Designing a nanobody against a Chromatiales DUF2249 domain-containing protein

Target sequence: MEIRLDVRDLPPPEPMQQVLDRLPELAPGDLLRMLHRRDPYPLYPILKDMGFAHTVRHRLEVPFEILIWRADGPVPDAVRNEQPGAGS

Starting nanobody: QLQLVESGGGLVQPGGSLRLSCEASGFTFSNNYGGWYRQAPGKQRELVAYILQRTRTNYADSVKGRFTISRDNAKNTVYLQMNSLRPEDTAIYYCAKLQFEETGSLRRYWGKGTPVTVSS

The predicted pose of the binder on its target:
């Protein structure tokens, strides 16, 4: 399952609050995909402490796409591949 | 000035209980996330529990069902109720606060720690 958070137009501190509020909803194998105008690097040590892994992708107009998943679960397919979308 | 002060630690027998308190001054927990970490001798500091807005909570697997985090906004205090204590719970316990900066950045603040020893 994938949770999509587009926080690019939210004022601080809403982007970080929404991410932190959604983390307990992630099951092993689930993905949280966050779109952000800035690199939220202070979040990353906190994610590790809470048992989550992450990766950051840079896209031209996003510009930051952060993928977050449970470190104790399988790595989601979207993390292993840059899939343009799900298969039909 | 931002300050976190932990209290309530001490020596307790296995199976016993302790209640840790973390009082904040210079800011409030009501708009911030609070948490407890611990560090045993020779080990890395690990997350024990955190409390988000309202009653949303999360716990390390090693303490689920034995520890309960709570908050009293009137006293600007976060608590950790520790039941069924085991020798492996022996550590220095640190209160932490997550504060959102105006730039949208997230910053973590630490207390000085309160020691807990579980031994017969």
């Amino acid at each position: 399952m994938e949770i999509r958070l587009d926080v690019r137009d939210l004022p601080p501190p809403e982007p970080m609050q929404q991410v932190l509020d959604r983390l307990p909803e992630l099951a092993p194998g689930d993905l949280l995909r966050m779109l952000h105008r800035r690199d939220p690097y202070p979040l990353y040590p906190i994610l590790k402490d809470m048992g989550f892994a992450h990766t950051v992708r840079h896209r031209l107009e996003v510009p930051f796409e952060i993928l977050i998943w449970r470190a104790d679960g399988p790595v989601p397919d979207a993390v292993r591949n840059e899939q343009p979308g799900a298969g039909s | 000035q931002l300050q976190l002060v932990e209290s309530g630690g001490g020596l307790v027998q296995p199976g016993g209980s302790l209640r840790l308190s973390c009082e904040a001054s210079g800011f409030t927990f009501s708009n911030n996330y609070g948490g407890w970490y611990r560090q045993a001798p020779g080990k890395q500091r690990e997350l024990v529990a955190y409390i988000l807005q309202r009653t949303r909570t999360n716990y390390a697997d090693s303490v689920k069902g034995r520890f309960t985090i709570s908050r009293d906004n009137a006293k600007n205090t976060v608590y950790l109720q520790m039941n069924s204590l085991r020798p492996e719970d022996t550590a220095i316990y640190y209160c932490a606060k997550l504060q959102f900066e105006e730039t949208g950045s997230l910053r973590r603040y630490w207390g000085k720690g309160t020691p807990v020893t579980v031994s017969s």

The target site is mostly helical, with nonpolar residues such as Met16, Leu20, Pro24, Ile46 and Met50 alongside polar Gln17 and acidic Asp21 and Asp49. Numbering is sequential along each chain, without an antibody scheme.

All structures and interface effects here are computed predictions, not measurements. Each round makes substitutions in the parent sequence, the best nanobody so far. The starting nanobody has no reliably modelled position on the target.

Round 1. What does G104R+L106I do in the CDR3 loop?

Prediction: The pair is tolerated, ranking about level with the parent sequence, which stays. Neither the added charge nor the reshaped nonpolar side chain yields a dependable binding mode.

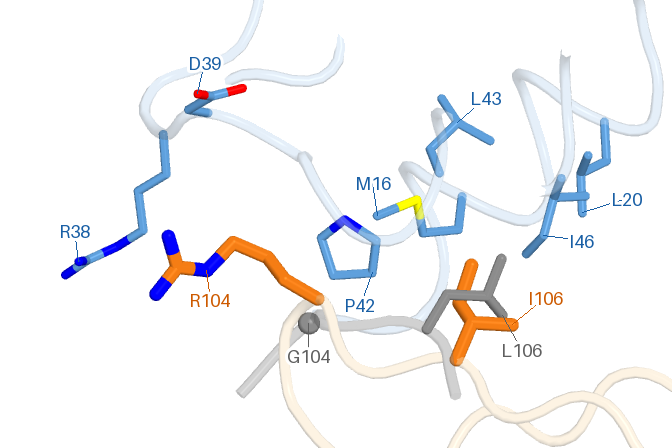
G104R+L106I near target Met16, Asp39 and Ile46, with old side chains gray, new ones orange and target residues blue. Only one of the repeated predictions is pictured each time, with dashes for its possible hydrogen bonds; the description keeps to bonds found in a majority of the models.

Round 2. What if the pair is Y33L+L106I?

Prediction: It ranks worse. CDR1 loses an aromatic ring and its hydroxyl, but both structures are too uncertain to show why the ranking falls.

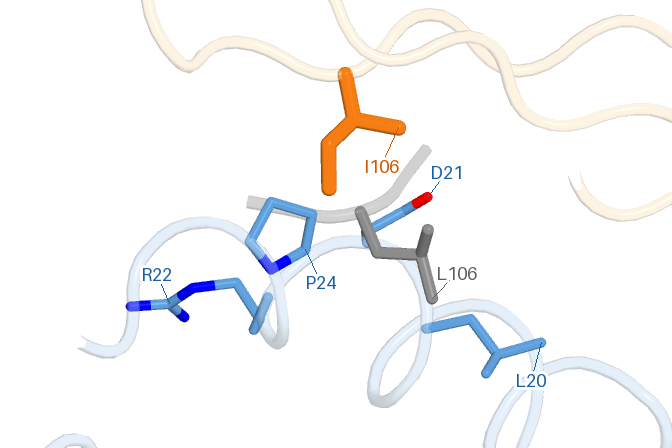
L106I near target Leu20 and Asp21, with the old binder overlaid on the new pose.

Round 3. How does Y33M+R56H+L106I fare?

Prediction: The effect is negative. CDR1 trades its ring for flexible methionine and CDR2 gives up an arginine, again without trustworthy contacts to interpret.

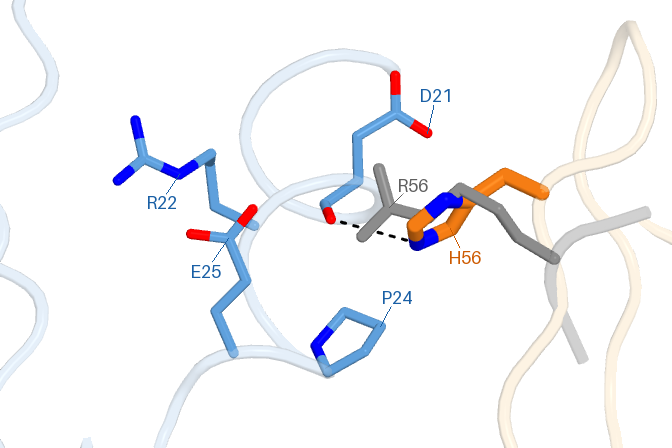
R56H near target Asp21, Pro24 and Glu25.

Round 4. What follows from N31E+Y50N+F100R?

Prediction: The set is damaging. It adds an acid to CDR1 and replaces aromatics in CDR2 and CDR3 with polar side chains. The nanobody's placement remains unresolved.

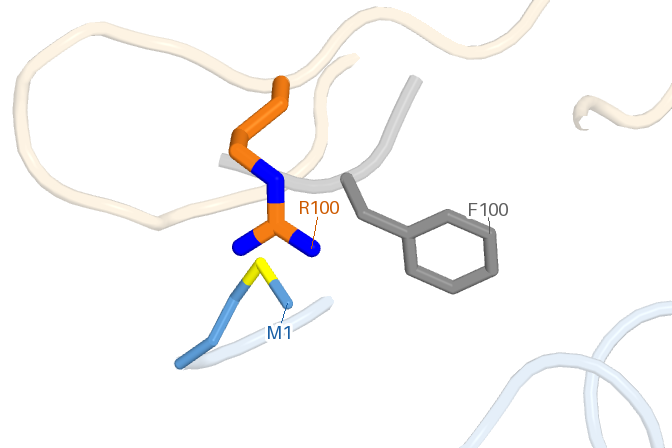
F100R and target Met1, with the old binder overlaid on the new pose.

Round 5. How does Y50L+F100R+E102W compare?

Prediction: This variant ranks worse. CDR2 loses a ring, while CDR3 becomes more positive and gains a bulky tryptophan. No reliable interface emerges to explain the result.

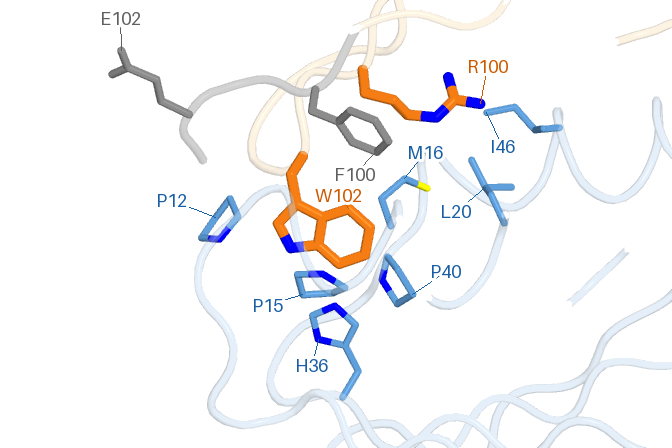
F100R+E102W near target Pro12, Met16 and Leu20.

Round 6. What is the effect of L52D+G104F?

Prediction: It is negative. An acid replaces a CDR2 leucine and a ring replaces a flexible CDR3 glycine, but uncertain placement leaves the cause open.

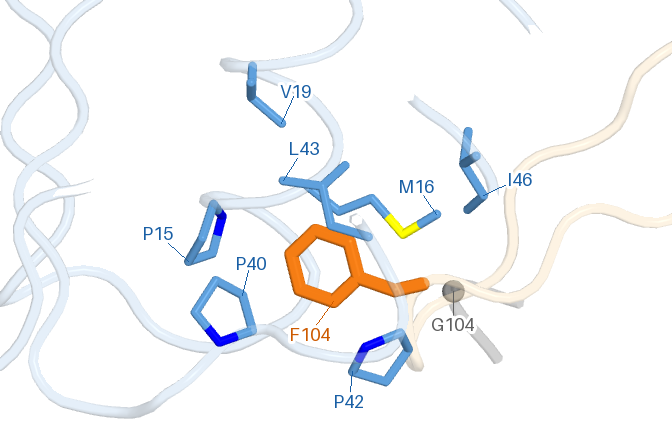
G104F near target Met16 and Pro42, with the old binder overlaid on the new pose.

Round 7. What happens with F100L+L106I?

Prediction: The pair is advantageous and gives the new parent sequence. The nanobody now adopts a well-defined position, with Leu100 against target Pro13, Met16, Gln17 and Leu20, and Ile106 against target Met16, Pro42 and Ile46. Aliphatic side chains suit this largely nonpolar patch. Earlier sets containing L106I brought no gain, which suggests that Leu100 matters, although neither substitution is tested alone.

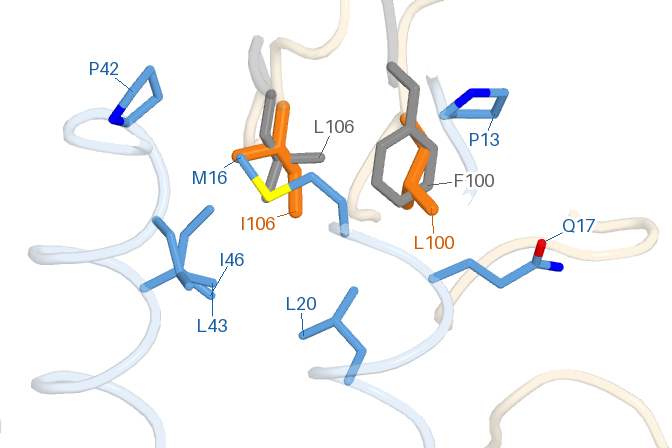
F100L+L106I near target Met16, Leu20, Pro42 and Ile46.

Round 8. Where does Y50N+T103A rank?

Prediction: It ranks worse, and the binding mode becomes uncertain again. In the parent sequence, Tyr50 rests on target Pro24 and Met50, whereas Thr103 only grazes target Pro12 and Arg38. Replacing the broad ring with a small amide is the likelier cause.

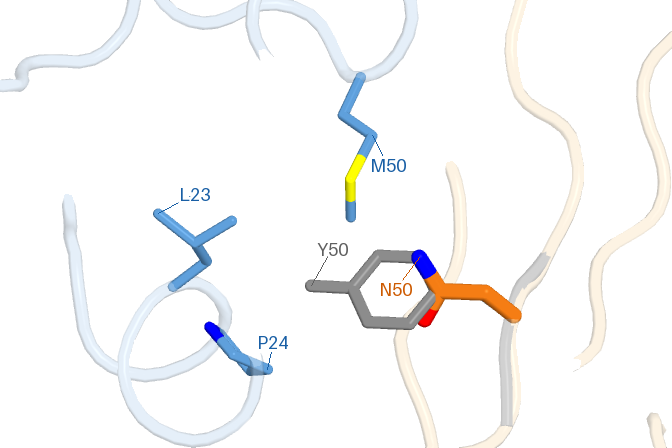
Y50N near target Pro24 and Met50, with the variant overlaid on the earlier design's pose.

Round 9. What does Q53R+N58L+T103S do?

Prediction: It is expected to stabilize the complex, and all three substitutions carry forward. In CDR2, Arg53 keeps glutamine's hydrogen bond to target Gln17 and adds a salt bridge to target Asp21. Where Asn58 only brushed target Pro24, Leu58 lies against target Pro24, Met50 and Phe52. The binder's Ser103 remains peripheral.

Charge pairing and nonpolar burial plausibly outweigh the packing lost between binder Tyr50, Leu52 and Leu98 and target Pro24, Asp21 and Leu20, respectively.

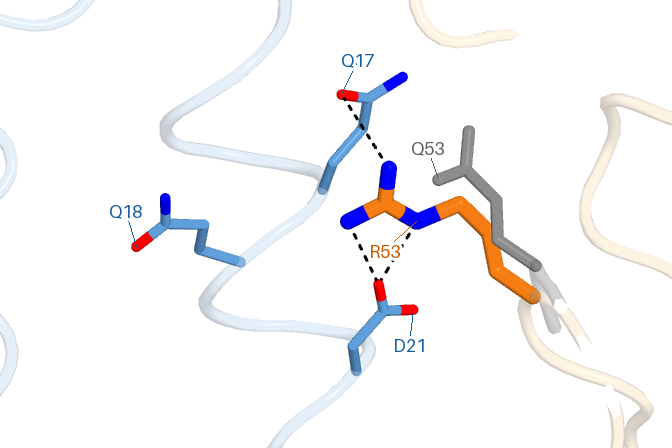
Q53R near target Gln17, Gln18 and Asp21.

Round 10. What comes of E101F+S103F in CDR3?

Prediction: The effect is neutral, so the parent sequence stays. Like the side chains they replace, both rings only skim the target loop around Pro12. Elsewhere, binder Leu98 and Leu100 gain packing while Leu58 loses target Met50, changes that may offset each other.

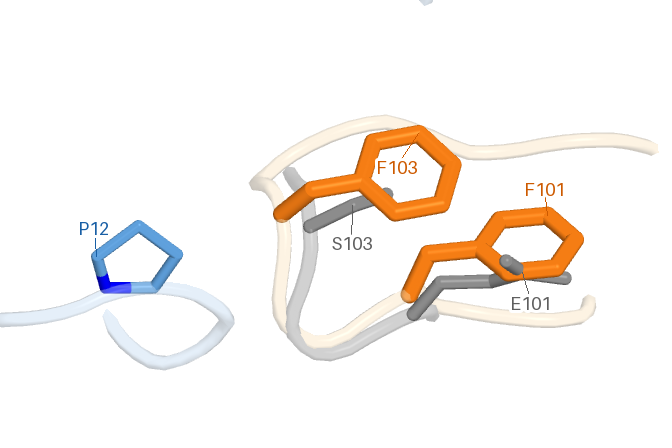
E101F+S103F near target Pro12.

Round 11. How does the complex respond to L52I+G104V+I106W?

Prediction: The set is strongly damaging, leaving no reliable binding mode. Previously, Leu52 met target Pro24, Gly104 lightly touched target Pro12 and Met16, and Ile106 sat against target Met16, Pro42 and Ile46. Tryptophan may be too large for that patch, though valine could also restrict the loop's shape.

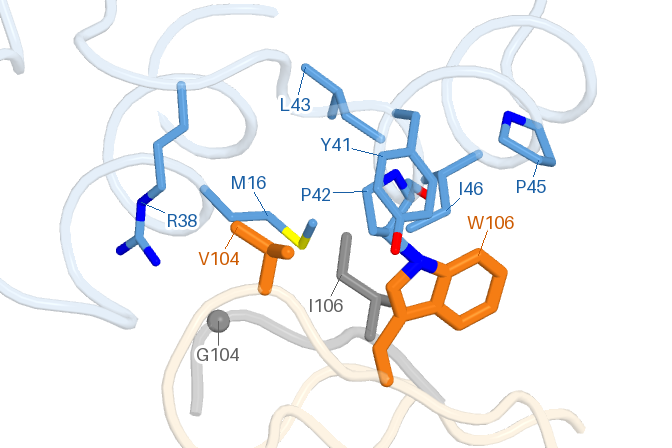
G104V+I106W near target Met16, Pro42 and Ile46.

Round 12. What about R56S+L100D?

Prediction: It ranks far worse, and the nanobody can no longer be placed with confidence. Arg56 had hydrogen-bonded to the backbone of target Asp21, and Leu100 had covered target Met16, Gln17 and Leu20. Burying aspartate's charge there is probably costly, and serine lacks arginine's reach.

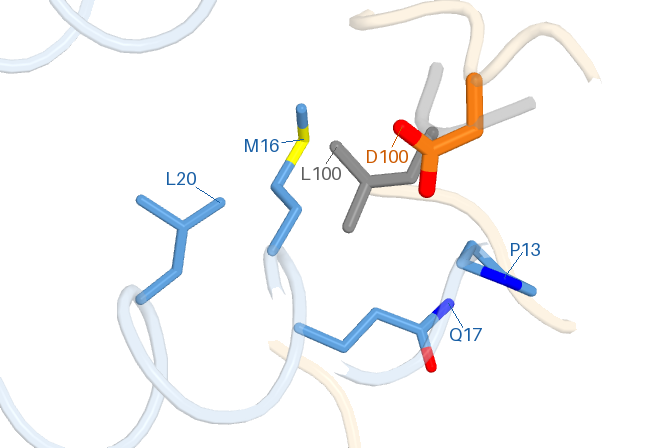
L100D near target Met16, Gln17 and Leu20.

Round 13. What does L52R+E101T change?

Prediction: It is expected to destabilize the complex greatly. Leu52's contact with target Pro24 gives way to Arg52 lying against target Gln17 and salt-bridging to target Asp21, while binder position 101 stays marginal. However, hydrogen bonds from Tyr33 to target Asp21 and from Arg53 to target Gln17 disappear. The new arginine seems to disrupt an existing polar network.

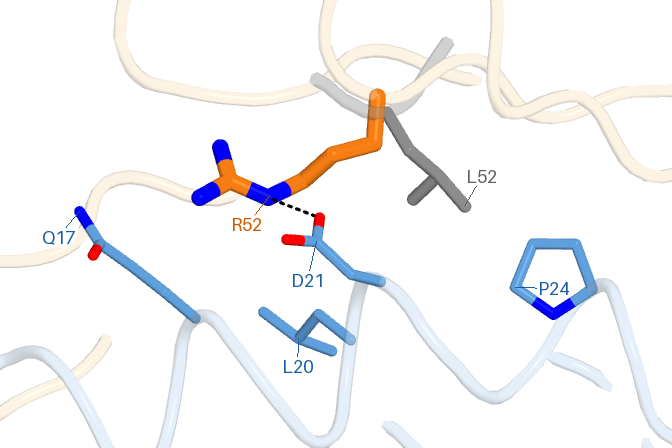
L52R near target Gln17, Asp21 and Pro24.

Round 14. How does R53K+L98M fare?

Prediction: The effect is negative. Lys53 keeps the positive charge and makes a backbone hydrogen bond to target Asp21, but loses arginine's salt bridge there and its hydrogen bond to target Gln17. Met98 retains target Ile46 and adds target Leu20, apparently without compensating.

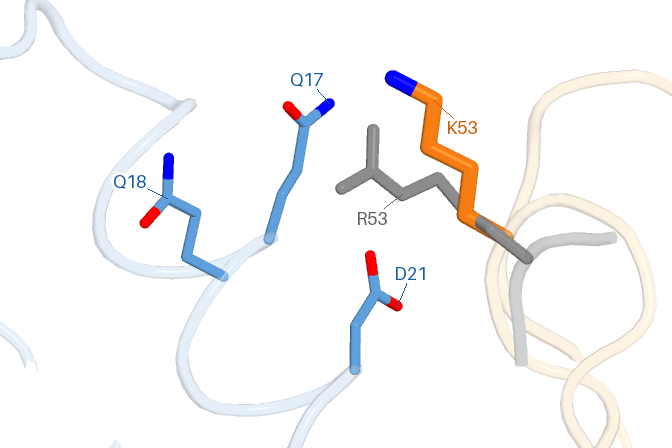
R53K near target Gln17, Gln18 and Asp21.

Round 15. What results from E102Y+R108A?

Prediction: The pair is damaging. Alanine gives up Arg108's salt bridge to target Asp49 and its contact with target Ile46, and Ile106 loses target Pro42. Tyr102, like the glutamate, hardly reaches target Pro12 and Pro13, so the missing arginine is the more plausible cause.

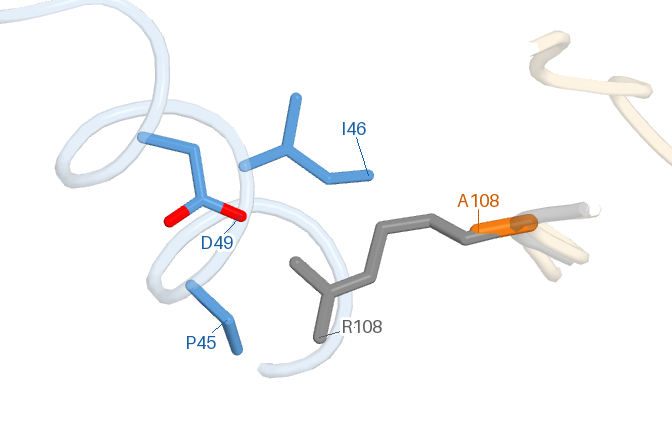
R108A near target Pro45, Ile46 and Asp49.

Round 16. How does R53Y+E101M compare?

Prediction: It is tolerated, ranking about the same, and is not kept. Tyr53 lacks the salt bridge but lies against target Gln17 and Asp21, with a backbone hydrogen bond to the latter. The binder's Met101 stays peripheral. Leu58 loses target Phe52, while binder Lys64 is no longer close to the like-charged target Arg70, so gains and losses may balance.

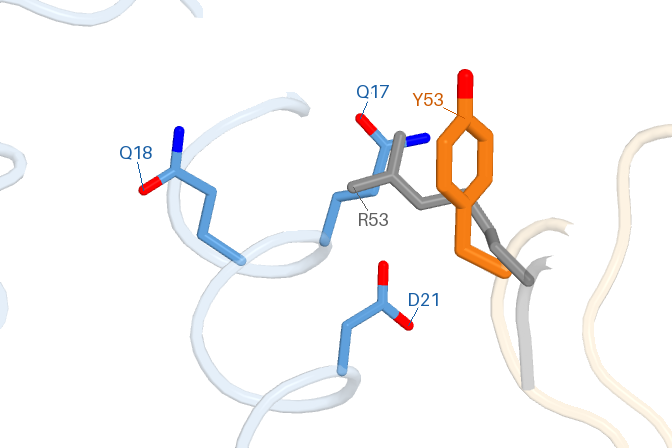
R53Y near target Gln17, Gln18 and Asp21.

Round 17. What is the effect of Y33F+L98I?

Prediction: The variant ranks worse. Phe33 still contacts target Gln17 and Leu20, but without the hydroxyl it loses hydrogen bonds to target Asp21 and the Gln17 backbone. Ile98 meets target Ile46 as leucine did. The hydroxyl therefore seems important, even though Arg53 gains a salt bridge to target Glu14.

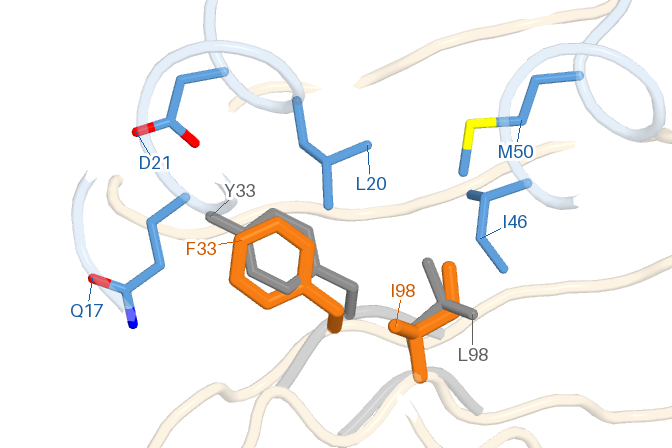
Y33F+L98I near target Gln17, Asp21 and Ile46.

Round 18. What happens with R53Y+L58M+L98I?

Prediction: The set is modelled to destabilize the complex. This time Tyr53 only grazes target Asp21, leaving arginine's interactions unreplaced. Met58 keeps target Pro24 and Phe52 but loses target Met50, and Ile98 stays on target Ile46. Reduced CDR2 contact may explain the decline.

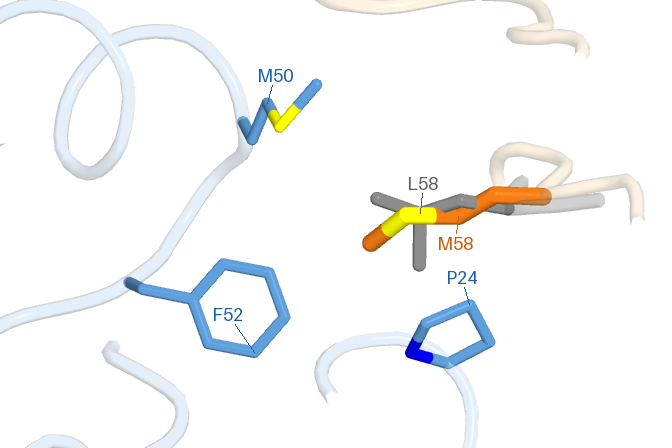
L58M near target Pro24, Met50 and Phe52.

Round 19. Where does L52A+E102Y rank?

Prediction: It ranks far better and becomes the parent sequence. Ala52 gives up leucine's contact with target Pro24 and only brushes target Leu20 and Asp21. Binder Tyr50 now reaches that proline and hydrogen-bonds to the backbone of target Leu20. Tyr102 settles against target Pro13, which glutamate scarcely reached.

Arg53 trades its hydrogen bond to target Gln17 for a backbone one to target Asp21, while binder Arg56 loses a hydrogen bond and Tyr33 some packing. The small alanine may let CDR2 seat more closely, but the two substitutions' contributions cannot be separated.

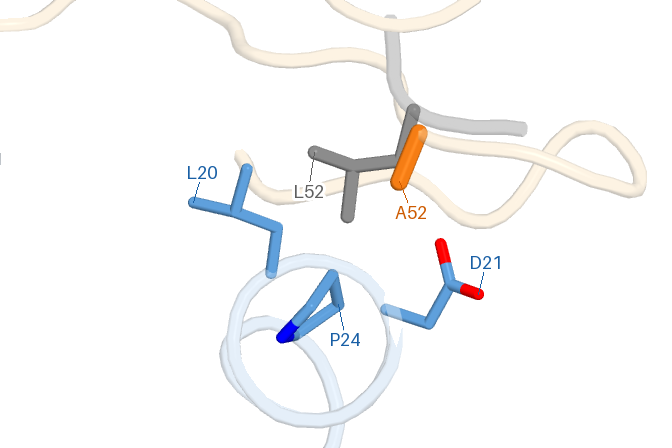
L52A near target Leu20, Asp21 and Pro24.

The best design overall carries L52A+Q53R+N58L+F100L+E102Y+T103S+L106I. It ranks far better than the start and has a confidently predicted interface.

Final nanobody: QLQLVESGGGLVQPGGSLRLSCEASGFTFSNNYGGWYRQAPGKQRELVAYIARRTRTLYADSVKGRFTISRDNAKNTVYLQMNSLRPEDTAIYYCAKLQLEYSGSIRRYWGKGTPVTVSS

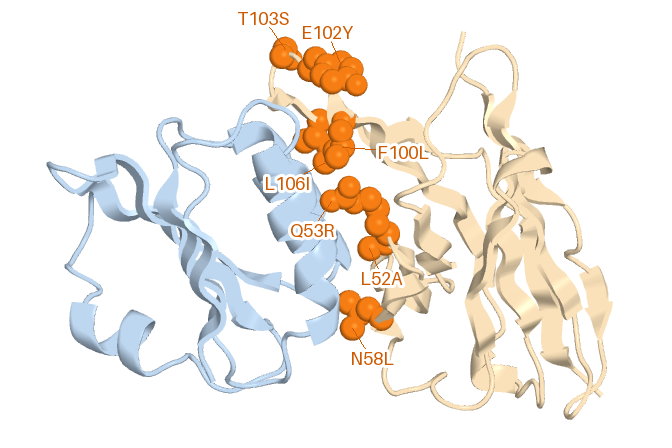
The final complex, with the target pale blue, the binder pale orange and side chains that differ from the start as orange spheres.

Against this target, the predictions favor medium-sized aliphatic side chains in CDR3, where Leu98, Leu100 and Ile106 cover target Met16, Leu20, Pro42 and Ile46. Binder Tyr50 and Leu58 cover target Pro24, Met50 and Phe52, with framework Leu47 alongside. A small residue at binder position 52 is favored together with tyrosine at 102.

The predictions also favor polar partners for the target's acids: Tyr33, Arg53 and Arg56 for target Asp21, and Arg108 for target Asp49. Tyrosine can stand in at binder position 53 in one combination, and positions 101 and 103 appear permissive. Judging from combined substitutions, the changes to avoid in the binder are charge at 52 or 100, extra bulk at 104 and 106 together, and loss of the Tyr33 hydroxyl, the Tyr50 ring or the Arg108 side chain.